# Interface mutations in a nanobody designed against a MarR family regulator

The target was a MarR family transcriptional regulator from Bacteroidota.

Target sequence: MYERKIPVQLECGLHLFMEVMSGKWKIGLIWCIYSGIKRPGALHRHMPKASRRILDSQLKQLLQQGIISKITFNQLPLKVEYELTELGKSLIPVIEVTAQWGETHREVLEPLFLPV

Starting nanobody (VHH), numbered sequentially along the chain: QLQLQESGPGLVKPSETLSLTCTVSGGSVGDFLYASSWIRQPPGKGLEWIGHILSFDITFYNPSLENRVTISVDTSKNQFSLKLSSVTAADTAVYYCARARNLGDGNFLLEYRGQGTLVTVSS

Predicted structure:
Amino acid sequence: MYERKIPVQLECGLHLFMEVMSGKWKIGLIWCIYSGIKRPGALHRHMPKASRRILDSQLKQLLQQGIISKITFNQLPLKVEYELTELGKSLIPVIEVTAQWGETHREVLEPLFLPV
Amino acid sequence: QLQLQESGPGLVKPSETLSLTCTVSGGSVGDFLYASSWIRQPPGKGLEWIGHILSFDITFYNPSLENRVTISVDTSKNQFSLKLSSVTAADTAVYYCARARNLGDGNFLLEYRGQGTLVTVSS
């Protein structure tokens, strides 16, 4: 069986959104920070199935994209926390609407993805 | 259509562990948007929050109870539970399970609540 991928040449707001949200752990990181889990060590402990390298890479992407910002407290030991920016906070309603769609259709969708 | 139903013993002896289960129907305990919550109302007093558990096992507990309380989720049974250890008569209350929307920075909006179950701590 043979398939050919069709190049996606969509340059619109949806493409921008998909680029921002690309990354397996980004939505979990955003949600943790939104919920008050803001320190790198705490984030790693709450997401143990993701490697530290991958989480740190996705945190760096979120920083570069302006979704989160980093607060460094001048103390010993050095304390670092993340917070959502205004741009990052604007994603929460979008995440909620998309999660709501998934919940509304759970009975149809969930069996498609569960192991038999 | 979402419903929450508490279950568990109505009588618990002092120093033992109070254990309650909340069964969720018409929705998923694993819903990303919501926290699964426990609250209680001691006789003649106002409501007291016990704690929340969210996706990714993020927990927030009332500081006055945090060394005695554990909230956990069982997605396979669509349930979440409360364990409160070392109980005394002061823990006698009507216990409610609840579902709350996450407003950020540890703030939650209660959207659904069970009917409540009385737990009495007595010899």

All structures and effects on binding were computed predictions, not measurements.

## CDR2 and CDR3 along target residues 28 to 38

The first mutant carried leucine in place of Phe60, a binder CDR2 residue that rested against target Ser35. It ranked about level with the parent sequence, which was retained. Leu60 contacted target Ile37 instead, suggesting that an aromatic ring was not essential here.

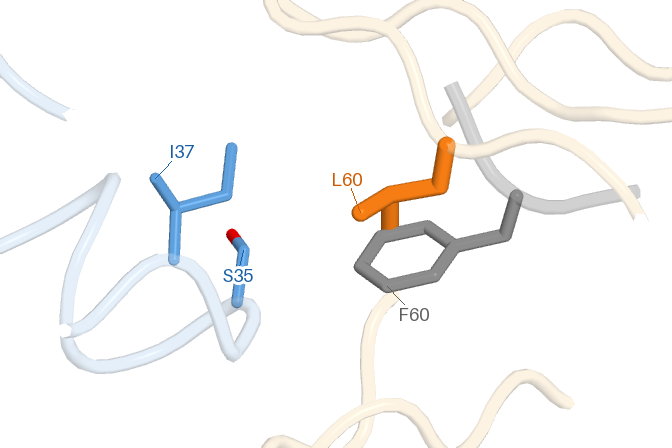
Leucine in place of Phe60 near target Ser35 and Ile37, with the old side chain gray, the new one orange and target residues blue. Only one of the repeated predictions is pictured each time, with dashes for its possible hydrogen bonds; a bond that most other predictions lack is treated as absent in the text.

In CDR3, leucine was tested in place of Asp105, which formed a backbone-to-backbone hydrogen bond with target Tyr34 and a salt bridge with target Lys38. The mutant ranked lower and was dropped. It could not be placed reliably on the target; lost charge pairing or a poorly accommodated leucine might have been responsible.

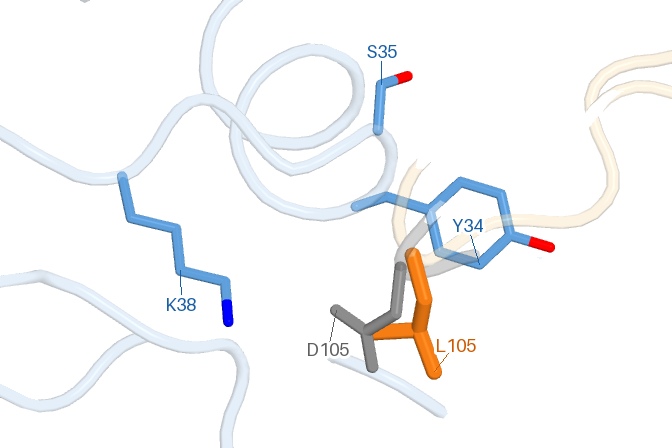
Leucine in place of Asp105, with target Tyr34, Ser35 and Lys38.

Glycine in place of Asp105 altered the same partner of target Tyr34 and Lys38. Predicted binding was essentially unchanged, and the parent sequence stood. Gly105 kept the backbone hydrogen bond without the salt bridge, so leucine's penalty probably arose from its bulk or backbone preferences more than from the missing charge.

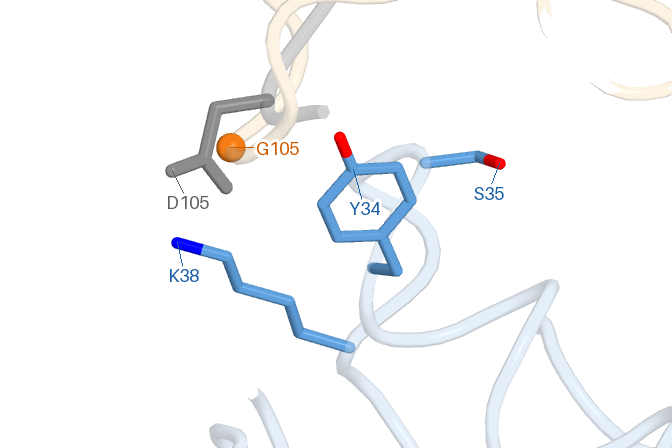
Glycine in place of Asp105, with target Tyr34, Ser35 and Lys38.

The next mutant combined tryptophan in place of Ser28, which grazed target Glu103 from CDR1, with methionine in place of Asn102. This CDR3 asparagine lay against target Trp31 and Tyr34 and hydrogen-bonded to Tyr34 and Ser35. The modelled interface deteriorated, and neither mutation was kept. No dependable pose emerged; losing the polar amide was a plausible cause, although the tryptophan could also have contributed.

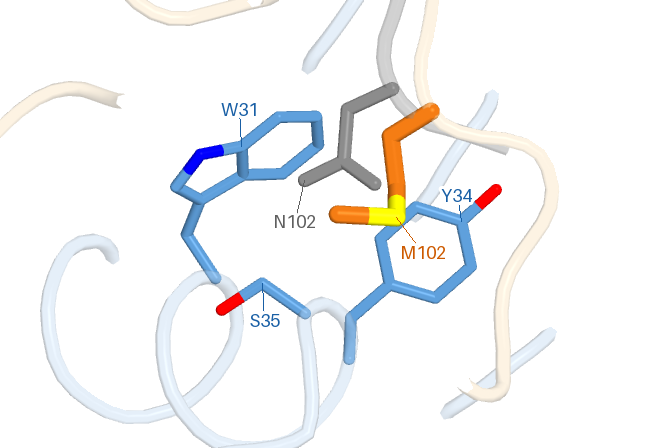
Methionine in place of Asn102, with target Trp31, Tyr34 and Ser35.

Aspartate was introduced in place of Phe56, whose ring reached from CDR2 to target Gly28. This mutant was predicted to bind more weakly and was set aside. Its placement was uncertain, but a small charged group would probably cover the exposed helix surface at a glycine less well than a flat, nonpolar ring.

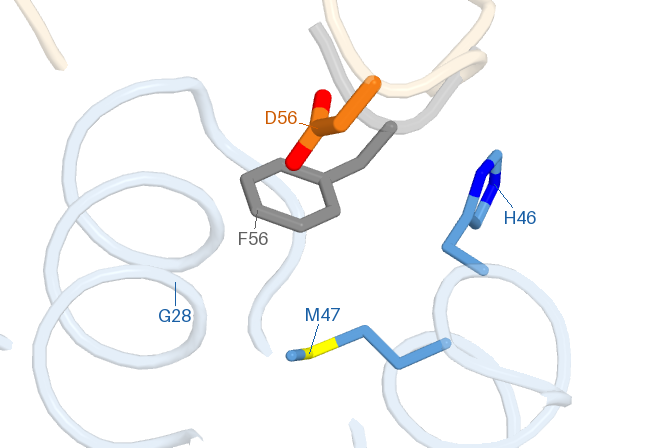
Aspartate in place of Phe56, with target Gly28, His46 and Met47.

## CDR1 and CDR3 around target Trp31 and Glu96

Leucine in place of Phe32 was paired with threonine in place of Gly106. The CDR1 phenylalanine contacted target Trp31 and Ile95, while the CDR3 glycine only brushed target Ser35. The modelled interface improved, and this mutant became the parent sequence. Leu32 sat against target Trp31 and Ala99, and Thr106 lightly touched target Ser35 and Gly36. Leucine may have fitted better between the helices, or threonine may have steadied CDR3; neither was tested alone.

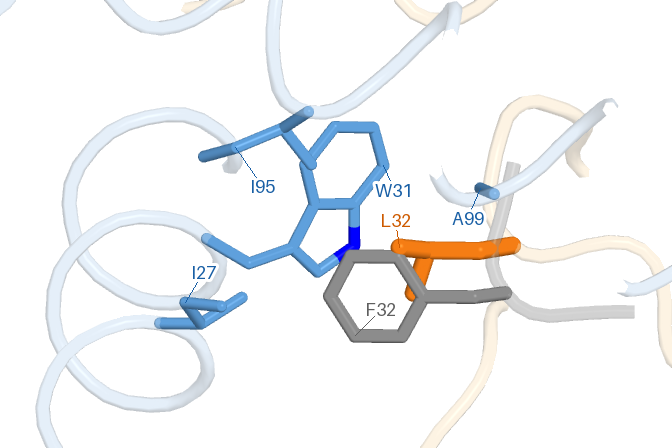
Leucine in place of Phe32, with target Ile27, Trp31, Ile95 and Ala99.

Glycine in place of Ser28, at the fringe near target Glu103, accompanied serine in place of Asn102, which engaged target Trp31, Tyr34 and Ser35. The pair ranked far lower and was discarded. The complex was poorly defined. Serine may have been too short to span the asparagine's contacts, though glycine could also have loosened CDR1.

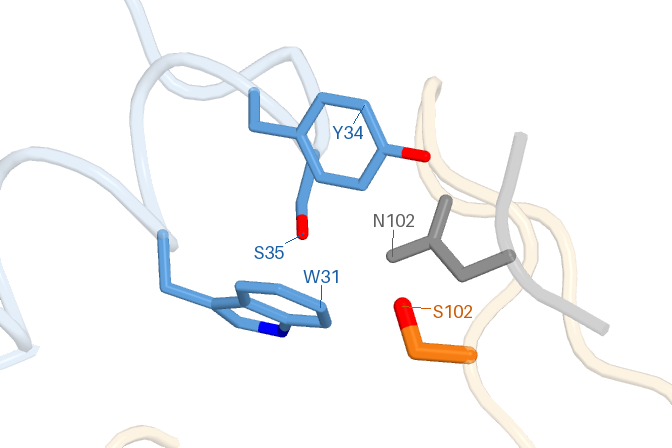
Serine in place of Asn102, with target Trp31, Tyr34 and Ser35.

Tyrosine was tried in place of Leu33, a CDR1 residue leaning on target Glu96. The ranking hardly moved, so leucine stayed. Tyr33 preserved that contact, while binder Leu32 reached target Glu96, binder Ile58 reached target Ser35, and binder Phe56 gained a backbone hydrogen bond to target His46. The contacts did not explain why these additions brought no benefit.

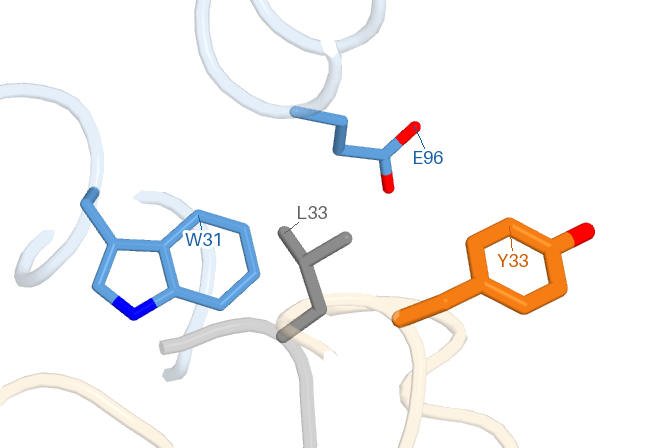
Tyrosine in place of Leu33, with target Trp31 and Glu96.

## CDR2 near target His46 and the loops around target Tyr34

Glutamate in place of Asp57 lengthened a CDR2 side chain that skimmed target His46. The modelled interface was about as favorable as before, and the mutation was not adopted. Glu57 made only marginal contact with target His46 and Lys49, consistent with a peripheral position that accepted either acid.

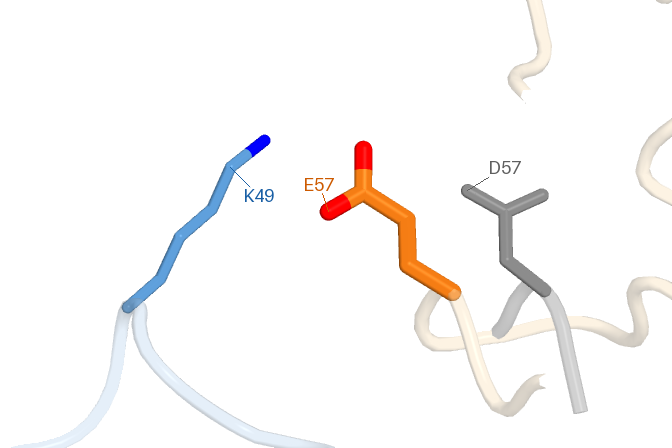
Glutamate in place of Asp57, with target Lys49.

Another mutant had glutamine in place of Ile58 and leucine in place of Gly104. The isoleucine nestled among target Cys32, Ile37 and His46, and the CDR3 glycine just reached target Tyr34. Predicted binding was much weaker, and both mutations were rejected. No reliable pose was found. A polar amide may have suited the largely nonpolar patch poorly, or leucine may have strained CDR3.

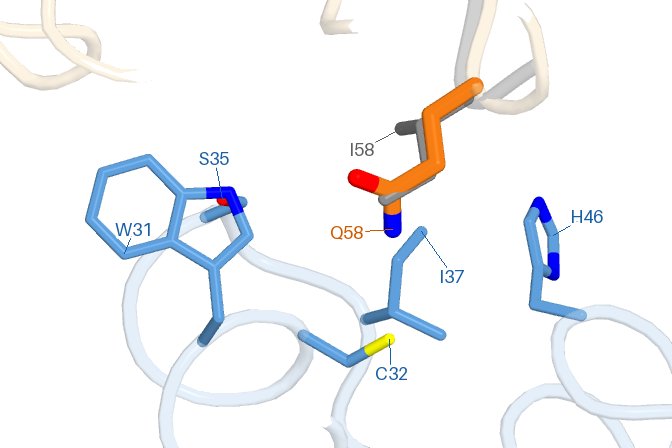
Glutamine in place of Ile58, overlaid on the parent pose, with target Trp31, Cys32, Ser35, Ile37 and His46.

Valine in place of Leu33, beside target Glu96, was combined with isoleucine in place of Gly104, at the edge of target Tyr34. The modelled interface deteriorated sharply, leaving the parent sequence unchanged. The binding geometry was unresolved. Loss of Gly104, shared with the preceding mutant, was a likely factor, but valine's shorter reach could not be excluded.

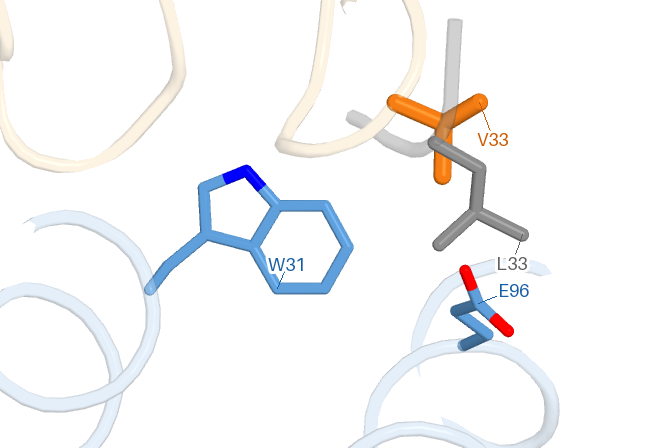
Valine in place of Leu33, with target Trp31 and Glu96.

Tyrosine in place of Gly30, which lay just within reach of target Glu103, came with threonine in place of Asp105, the partner of target Tyr34 and Lys38. This combination ranked much lower and was not kept. It gave no trustworthy pose. Branched threonine may have disfavored a loop shape open to aspartate and glycine, or tyrosine may have crowded CDR1.

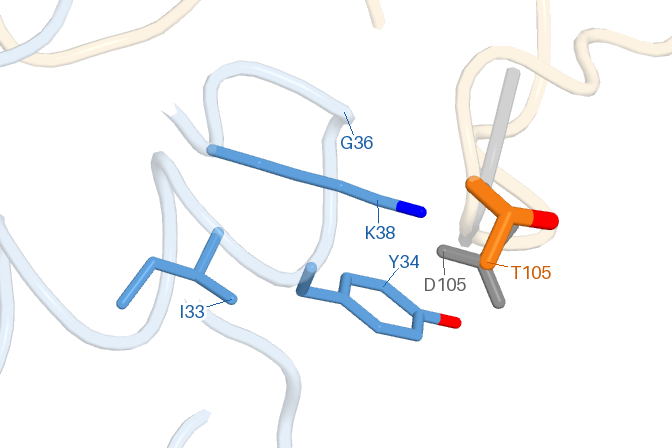
Threonine in place of Asp105, with target Ile33, Tyr34, Gly36 and Lys38.

Methionine was then tested in place of Leu33, the neighbor of target Glu96. The mutant was predicted to bind more tightly and became the parent sequence. Met33 retained that contact and added target Trp31. Its long, flexible chain probably reached the indole more readily than leucine or the rigid ring of tyrosine, and sulfur interacts favorably with aromatic rings.

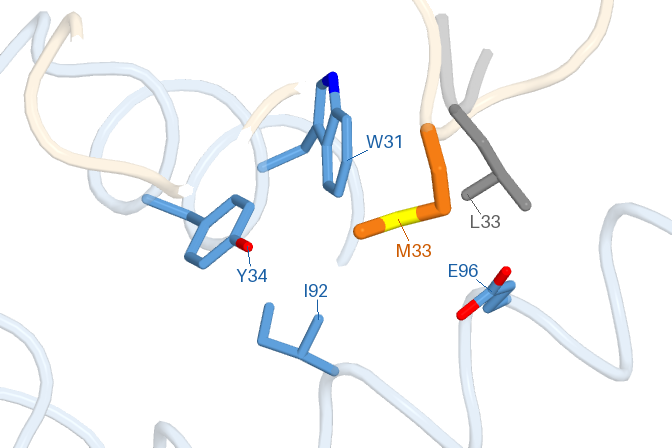
Methionine in place of Leu33, with target Trp31, Tyr34, Ile92 and Glu96.

Proline in place of Gly104 changed only the CDR3 residue that grazed target Tyr34. The mutant ranked far lower, and glycine was retained. Its pose could not be established. Proline restricts the backbone and lacks an amide hydrogen; together with the leucine and isoleucine mutants, this suggested a need for glycine's small size or conformational freedom.

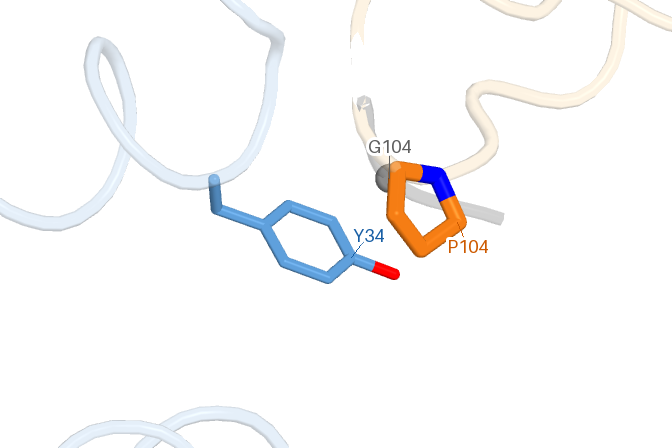
Proline in place of Gly104, with target Tyr34.

## Positions facing target Ser35, Glu96 and Gly28

Histidine was introduced in place of both Phe60 and Asn102. In this parent sequence, the phenylalanine touched target Ile37, while the asparagine lay against target Tyr34 and hydrogen-bonded to it and to Ser35. The modelled interface improved, and both mutations were carried forward.

His60 hydrogen-bonded to the backbone of target Ser35, and His102 kept a hydrogen bond to that serine while contacting target Trp31 and Tyr34. Elsewhere, binder Ser55 gained a backbone hydrogen bond to target Trp31, and binder Thr106 lost its backbone bond to target Ser35. Binder Leu32 now touched target Glu96, which also lay close to binder Asp31. Histidine's polar ring may have suited this mixed aromatic and hydroxyl surface, but neither mutation could be credited separately.

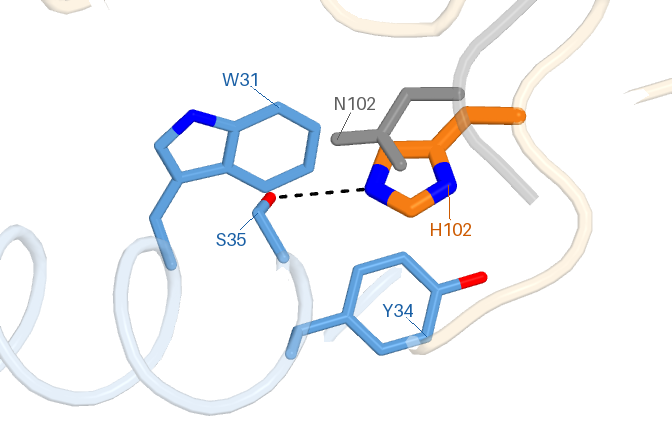
Histidine in place of Asn102, with target Trp31, Tyr34 and Ser35.

Leucine was next tried in place of Asp31, the CDR1 residue near target Glu96. The mutant ranked higher and replaced the parent sequence. Leu31 made no persistent contact with the target, so the gain probably came from relieving repulsion between negative charges.

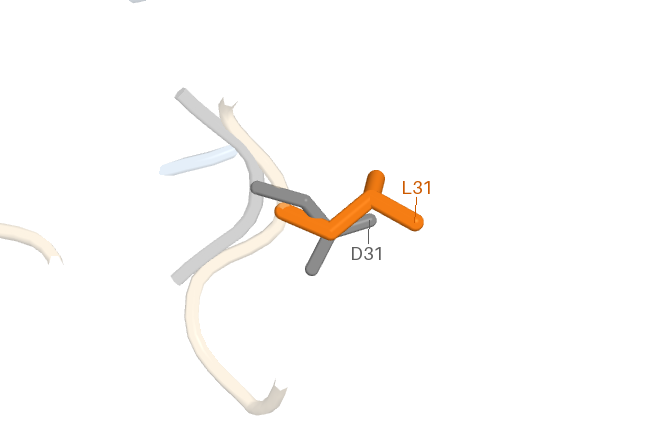
Leucine in place of binder Asp31, with no target residue near enough to be drawn.

Valine was tested in place of Phe56, which by then contacted target Gly28, Trp31, Cys32, His46 and Met47 and made a backbone hydrogen bond to His46. The mutant was predicted to bind far more weakly and was discarded. It had no well-defined pose. As both aspartate and nonpolar valine fell short, the ring's size and shape probably mattered beyond hydrophobicity alone.

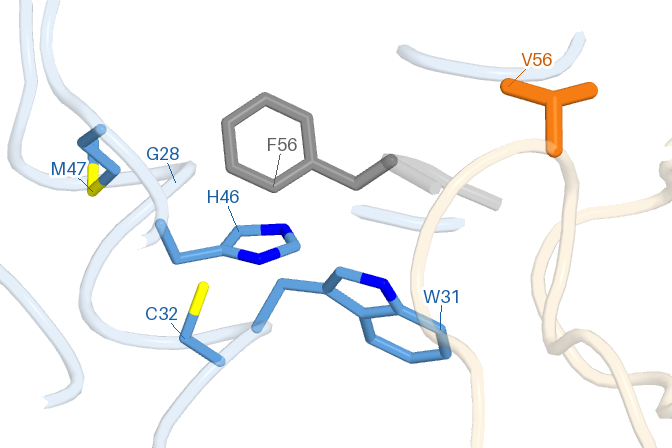
Valine in place of Phe56, overlaid on the parent pose, with target Gly28, Trp31, Cys32, His46 and Met47.

## The whole interface

The best design carried the new residues Leu31, Leu32, Met33, His60, His102 and Thr106. It ranked far higher than the starting nanobody, and its interface was predicted with moderate confidence.

Final sequence: QLQLQESGPGLVKPSETLSLTCTVSGGSVGLLMYASSWIRQPPGKGLEWIGHILSFDITHYNPSLENRVTISVDTSKNQFSLKLSSVTAADTAVYYCARARHLGDTNFLLEYRGQGTLVTVSS

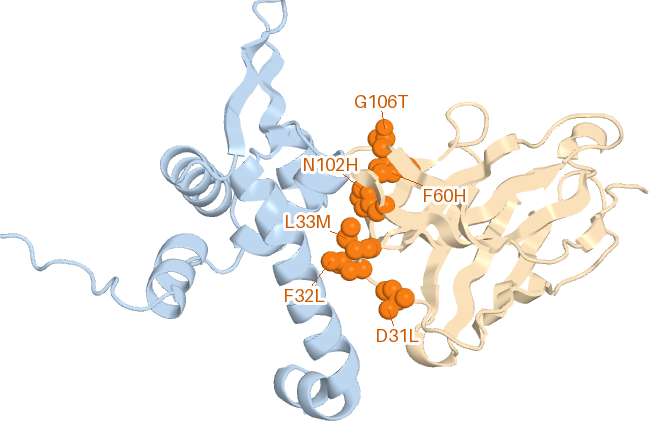
The final complex, with the target pale blue, the binder pale orange and side chains that differ from the start as orange spheres.

The predictions favored nonpolar coverage around target Trp31: leucine at binder position 32, flexible methionine at 33 and an aromatic ring at 56, with isoleucine at 58 against target Cys32 and Ile37. Around target Ser35, they favored hydrogen-bonding histidines at binder positions 60 and 102. The preferences at 32, 58, 60 and 102 rested largely on paired mutations. Backbone hydrogen bonds completed the interface, linking binder Ser55 to target Trp31 and binder Gly104 and Asp105 to target Tyr34.

On the binder, the predictions argued against shrinking Phe56, replacing Gly104, putting a branched side chain at 105, where aspartate or glycine sufficed, or leaving a negative charge at 31 beside target Glu96.